User: My target is a DUF1579 domain-containing protein from Alphaproteobacteria: MFHKISFALAMGLCALPVSANSAEETPTAATPAQQFSAITSLVGKWDVEGNDVLKIHFEATAGGSVIVEKWMAGDRMHSLTIYHMDGDRLLATHYCPQGNQPRLAAGLSLDGGIRLTFQDATDLDSKESYQHDLHLSVKEDGSLIRSETYWGPEGAGDESSLMLTRAAG

The starting design is a 77-residue minibinder: NREFVAVILLFLFYKHGLSADPVIRKAREVAGDVIAAGDQEDIDMAARLLQFFRAHAGSNEELKATLDELIAQLEAQ

Structure prediction before any mutation:
Amino acid sequence: MFHKISFALAMGLCALPVSANSAEETPTAATPAQQFSAITSLVGKWDVEGNDVLKIHFEATAGGSVIVEKWMAGDRMHSLTIYHMDGDRLLATHYCPQGNQPRLAAGLSLDGGIRLTFQDATDLDSKESYQHDLHLSVKEDGSLIRSETYWGPEGAGDESSLMLTRAAG
Amino acid sequence: NREFVAVILLFLFYKHGLSADPVIRKAREVAGDVIAAGDQEDIDMAARLLQFFRAHAGSNEELKATLDELIAQLEAQ
């Protein structure tokens, strides 16, 4: 029994060595709830590096329980992704011109970024591609790297990444 | 510019798994139109937009080759 224990240790019948003190620092890992909280912090408008026409807007709705990521080209909304919790899971559903609706889920993110992978889909035809992986990484300077893969009949597609910066105004 | 909006929508369709053919045709049309109009701001914006497409074209060789050609034409202006 190696638990470092005050006399209240009866409360913790799984003792462990007292580390450089018991702070549980996992500077890179993020739970699904922490990932959703990070998505909530993205609310606002984002410019896409190298593309003056495409804008990405994150908006909160449903009392903050839902975050909507909208891809805007001029006044046209091209596609969107809807993020929300389901118990202790983070889900995202993607809506695009393919007409299928892949739903992605997050588990523990070992690098602390927001990481979702394909769970299922509605209206998915065997000849269609679909979003399979999504990674959102907020850098210390506040910029956002958005990376995704699509899979399809020929297997996994190439990773595609965008660098985003907050828009003025 | 509605033409830039149209071509980026077609590129996003390609990125979502649809054919590159409409993007290729529209990119050629847009590049030709801005060159003919002679507005350097539009020419420069088209070049930047096609450079963005080129950076994100993935493994499609025909699309990459078309974009390289059109970018060179725009940058020669």

How does it sit on the target?

Reply: All structures and outcomes here are computed, with nothing measured in a lab. Two binder helices lie against the target's strands and loops. Along helix 1, V5, I8, L9 and L12 cover a patch formed by target V53, L54, W71, A73 and H78. Binder F13 meets target H78 and P97, while binder H16 hydrogen-bonds to Y150 and, through backbone, to Q98 and S129. From helix 3, R48 forms a salt bridge with target D52, F52 nestles among V48, G50, N51 and L162, and H56 hydrogen-bonds to the backbone of target S161.

User: What does I8Q do?

Reply: I8Q is predicted to bind far better and becomes the working design. Glutamine keeps isoleucine's contacts with target V53 and L54 and adds a hydrogen bond to N51, so its amide probably suits the polar edge of this patch. Binder L9 also reaches target R76, and binder L49 meets V53.

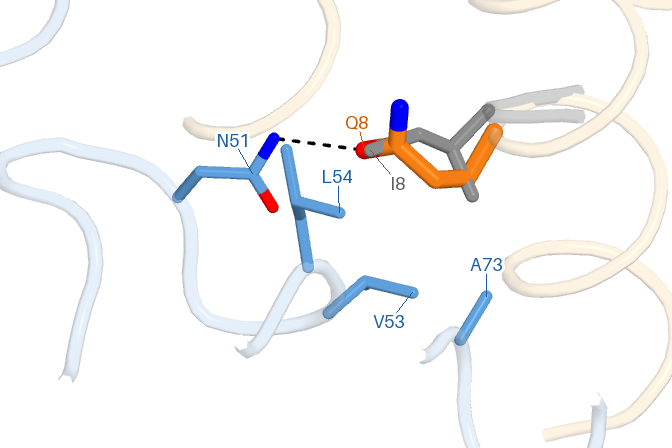
I8Q with target N51, V53, L54 and A73, showing the old side chain in gray, the new one in orange and target residues in blue. The close-ups each come from a single predicted structure, whose polar contacts are dashed; only those that persist from model to model count as bonds in the text.

User: And L49F?

Reply: With L49F, computed binding goes down sharply. Leucine in helix 3 rests against target V53, whereas the mutant cannot be placed reliably. The rigid ring may be too bulky for that space, and L49 stays.

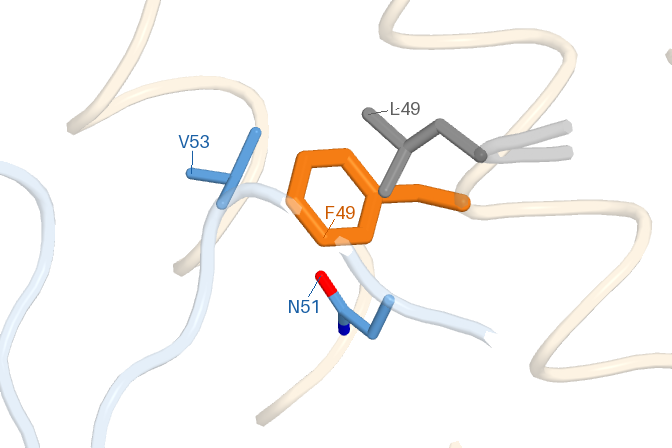
L49F beside target N51 and V53.

User: How does F4P fare?

Reply: F4P ranks far lower and is dropped. Phenylalanine only grazes target V53; proline meets R76 in a shifted pose. Binder S59 gains a hydrogen bond to target D158, but V5 and L9 leave target A73, and L9 also leaves R76. Proline lacks a backbone NH and may distort the start of helix 1.

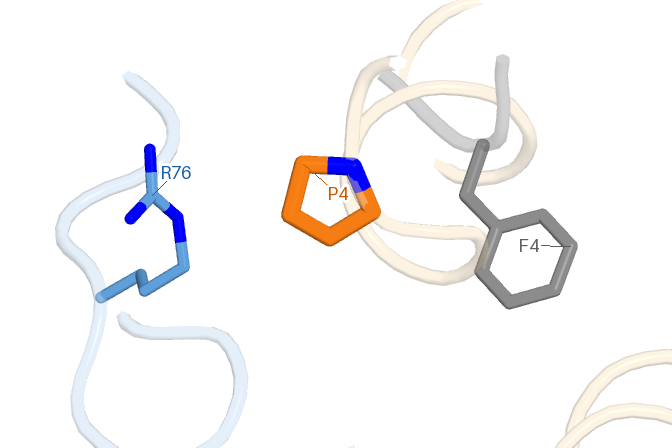
F4P with target R76, the old binder laid onto the new pose.

User: What about L12W/F52L?

Reply: L12W/F52L scores far below the working design. Binder L12 normally lies against target L54, W71 and H78, and F52 against V48, G50, N51 and L162, but this mutant has no dependable pose. Tryptophan could crowd one site while leucine underfills the other, though their effects cannot be separated.

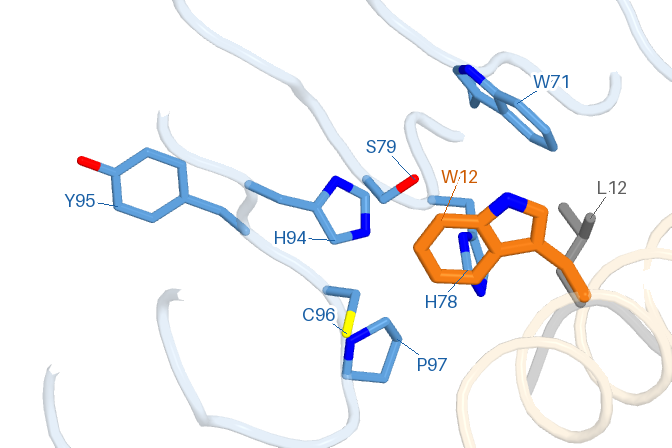
L12W laid onto the earlier design's pose, with target W71, H78, S79, H94, Y95, C96 and P97.

User: What happens with F52Y/S59P?

Reply: F52Y/S59P underperforms heavily in silico, and its placement is uncertain. Tyrosine adds a hydroxyl to a ring lying against the hydrophobic V48 and L162 of the target. Proline stiffens a binder loop where serine has no stable target contact. Either replacement could be responsible, and neither is kept.

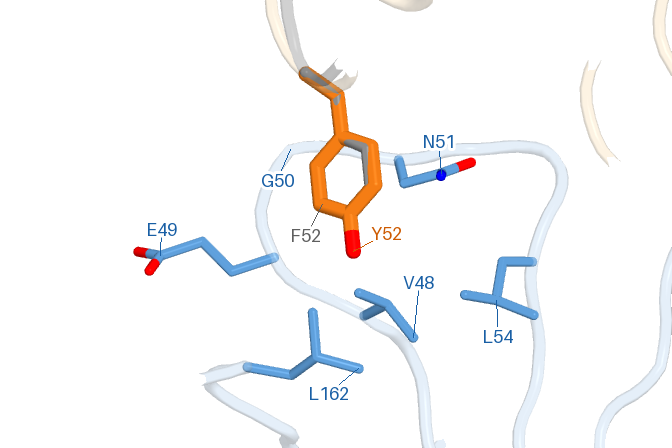
F52Y laid onto the earlier design's pose, with target V48, E49, G50, N51, L54 and L162.

User: And F52K alone?

Reply: F52K is predicted to bind far worse, and no reliable arrangement emerges. Lysine puts a flexible, charged chain where a flat ring covers target V48, G50, N51 and L162. Burying that charge would probably be costly.

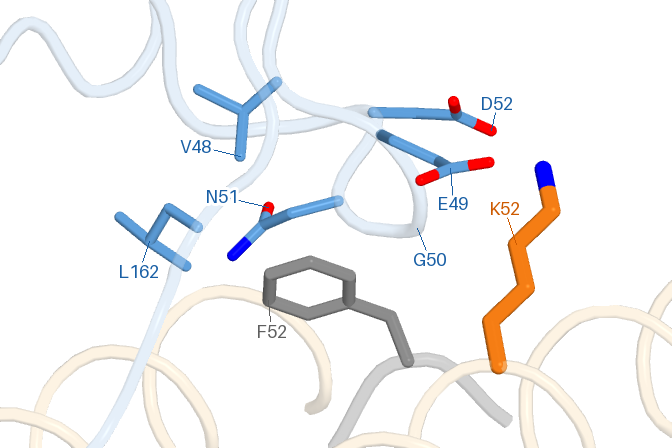
F52K among target V48, E49, G50, N51, D52 and L162.

User: How does H16Q/M45R compare?

Reply: H16Q/M45R ranks higher, and both replacements join I8Q in the working design. Binder Q16 hydrogen-bonds to target H78, which histidine simply leans on, and retains the contacts with C96, Y150 and Q98. In helix 3, M45 has no consistent partner, but R45 forms a salt bridge with target D52 as binder R48 gives up its own. Binder L18 also meets target Q98, and S59 hydrogen-bonds to D158. Better polar pairing may explain the gain, though neither replacement can be credited alone.

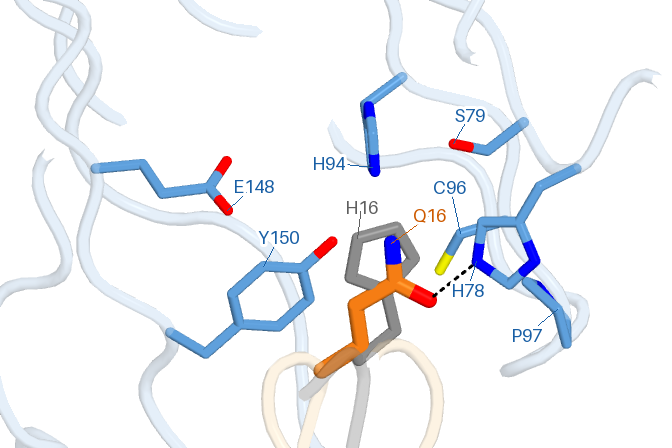
H16Q with target H78, S79, H94, C96, P97, E148 and Y150.

User: What does F52M do?

Reply: Computed binding falls steeply with F52M, so F52 stays. The ring's fit against target V48, G50, N51 and L162 gives way to an uncertain pose. Since methionine is also hydrophobic, the site seems to need phenylalanine's broad, rigid shape as well as its oiliness.

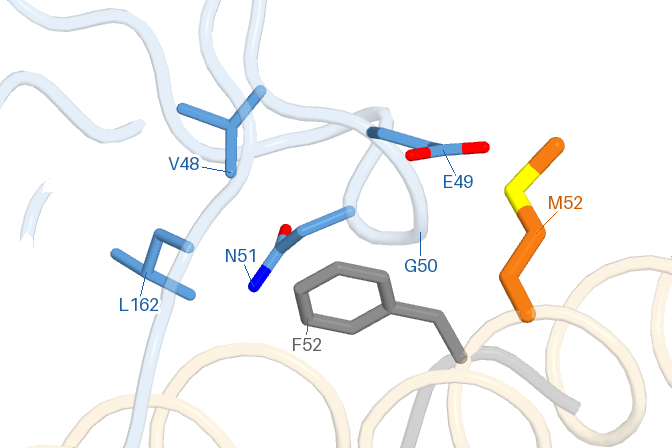
F52M near target V48, E49, G50, N51 and L162.

User: And R2E?

Reply: R2E scores about level with the working design and is not carried forward. Neither side chain holds a target contact from this early position in helix 1, which may be why reversing the charge matters so little.

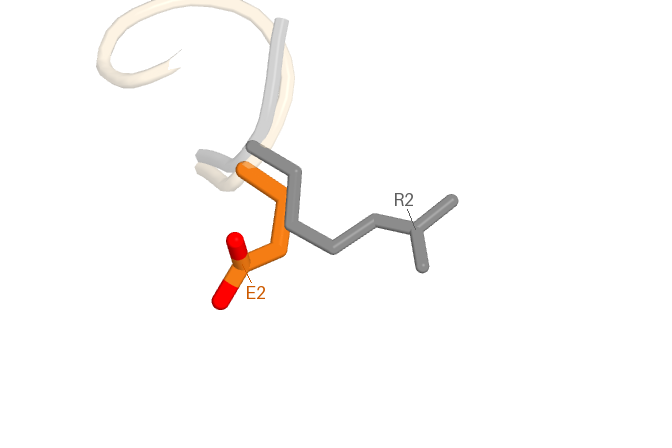
R2E, with no target residue close enough to draw.

User: What about Q8F?

Reply: Q8F ranks far lower, so glutamine remains. Phenylalanine still touches target N51, V53 and L54 but cannot make the hydrogen bond to N51. Binder L12 also loses target L54, although Q16 gains a backbone hydrogen bond to target S129. Extra hydrophobic bulk appears a poor substitute for the amide.

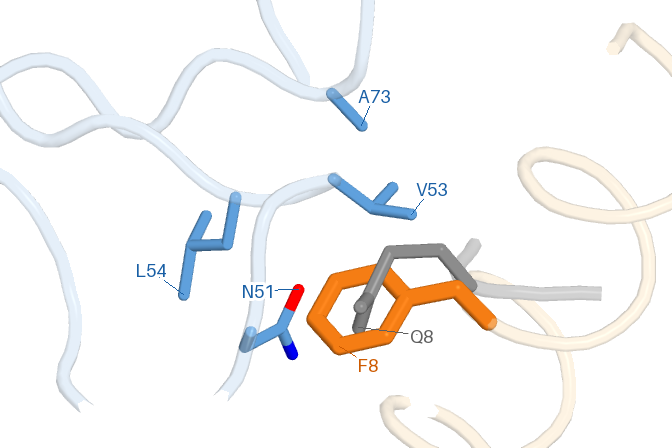
Q8F against target N51, V53, L54 and A73.

User: How does G17V/F52Y do?

Reply: G17V/F52Y scores far below the working design. Binder G17, in a loop, just brushes target Q98 and S129, while valine settles against Q98. Y52 keeps target V48, G50 and N51 but loses L162. Binder Q16 gains hydrogen bonds to target S129 and Y150, yet F13 leaves target H78 and P97, and L18 leaves Q98. The hydroxyl may displace the ring, or valine may strain the loop.

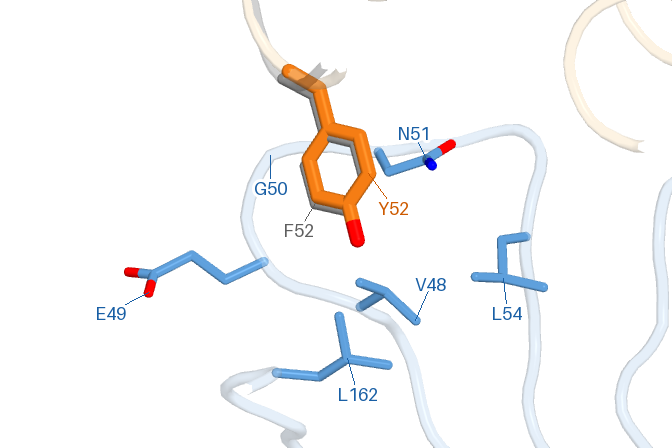
F52Y with target V48, E49, G50, N51, L54 and L162.

User: What happens with F13D?

Reply: F13D outperforms the working design by a wide margin in silico and is carried forward. Phenylalanine lies against target H78 and P97, whereas aspartate hydrogen-bonds to H78, with backbone bonding involved too. Binder Q16 trades target C96 for P97 and a hydrogen bond to H94, Q8 reaches target A73, and S59 releases target D158. The likely lesson is that this histidine is better served by a small hydrogen-bond acceptor than by an aromatic cover.

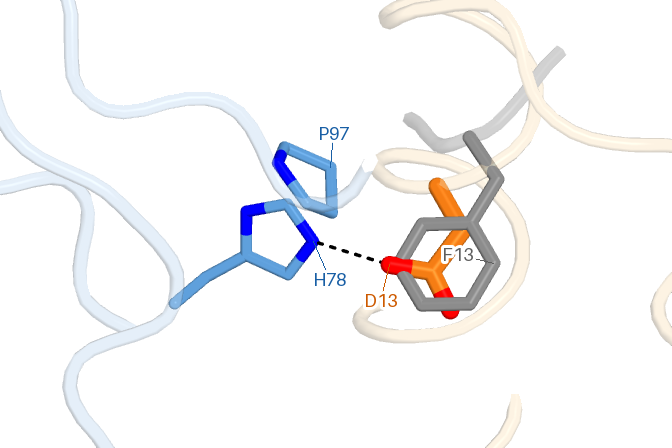
F13D beside target H78 and P97.

User: And D33E/V34I?

Reply: D33E/V34I leaves computed binding essentially unchanged and is not adopted. Both are conservative replacements in helix 2, without a lasting target contact before or after. The backbone hydrogen bond between binder D13 and target H78 disappears, suggesting that this particular bond is dispensable.

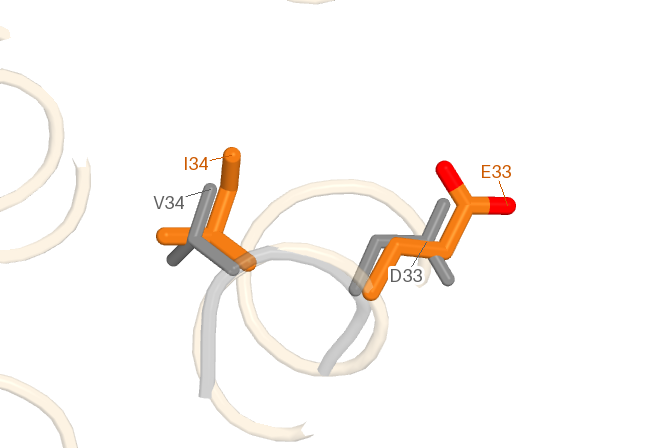
D33E/V34I, with no target residue near enough to show.

User: What does D13H/F52Y do?

Reply: D13H/F52Y is predicted to bind far worse and is set aside. Binder H13 touches target P97 but lacks aspartate's hydrogen bonds to H78, and Y52 again loses target L162. Binder Q16 regains target C96. Both losses are plausible causes, and their shares are unknown.

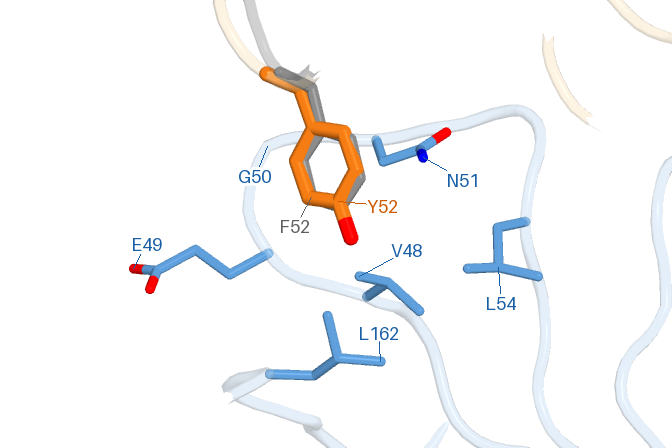
F52Y amid target V48, E49, G50, N51, L54 and L162.

User: How about Q8M/P22A?

Reply: Q8M/P22A ranks far lower, so the working design stands. Methionine touches target N51, V53 and L54 but loses A73 and the N51 hydrogen bond. Binder K15 gains target W71 and a salt bridge to E148, and S59 bonds to target D158. Meanwhile binder D13 loses its backbone bond to H78, and Q16 loses target H94 and P97. The missing amide would fit the other results at position 8. Position 22 has no regular target contact either way, but P22A could still alter helix 2.

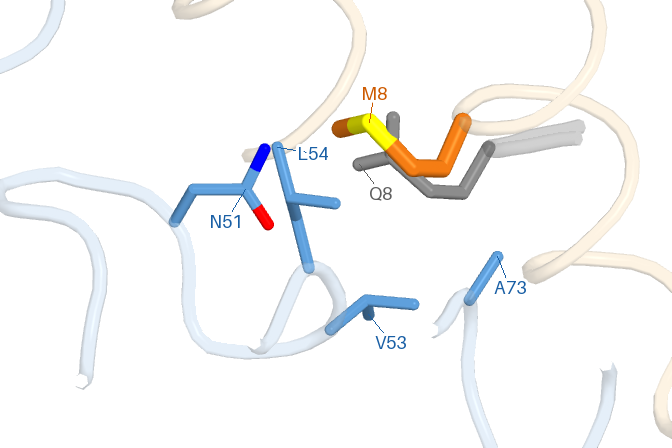
Q8M with target N51, V53, L54 and A73.

User: Which design ranks highest overall?

Reply: The I8Q/F13D/H16Q/M45R mutant, which scores far above the start and has a confidently predicted interface: NREFVAVQLLFLDYKQGLSADPVIRKAREVAGDVIAAGDQEDIDRAARLLQFFRAHAGSNEELKATLDELIAQLEAQ

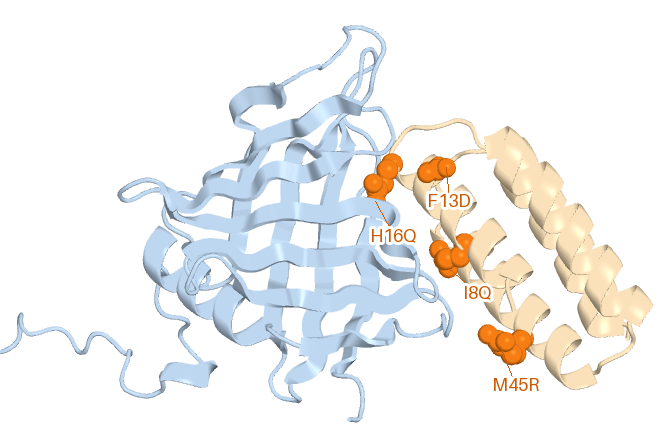
The whole final complex, with the target in pale blue, the binder in pale orange and side chains that differ from the start as orange spheres.

User: What does this target want from a binder?

Reply: The predictions favor hydrophobic contacts flanked by well-placed polar groups. Binder V5, L9 and L12 cover the target strands around L54, W71, A73 and H78. L18 rests on target P97 and Q98, L49 on V53, and F52 on V48, G50, N51 and L162.

Among the polar positions, they favor glutamine at binder position 8 to bond with target N51, and aspartate at 13 to bond with H78. Q16, which in this design bonds to target S79 and H94, and R45, which pairs with target D52, are supported only together.

They disfavor hydrophobic side chains at binder position 8, phenylalanine at 13 or 49, and proline at 4. Above all, they favor keeping phenylalanine at 52: lysine and methionine each rank far lower alone, as does every double mutant carrying leucine or tyrosine there.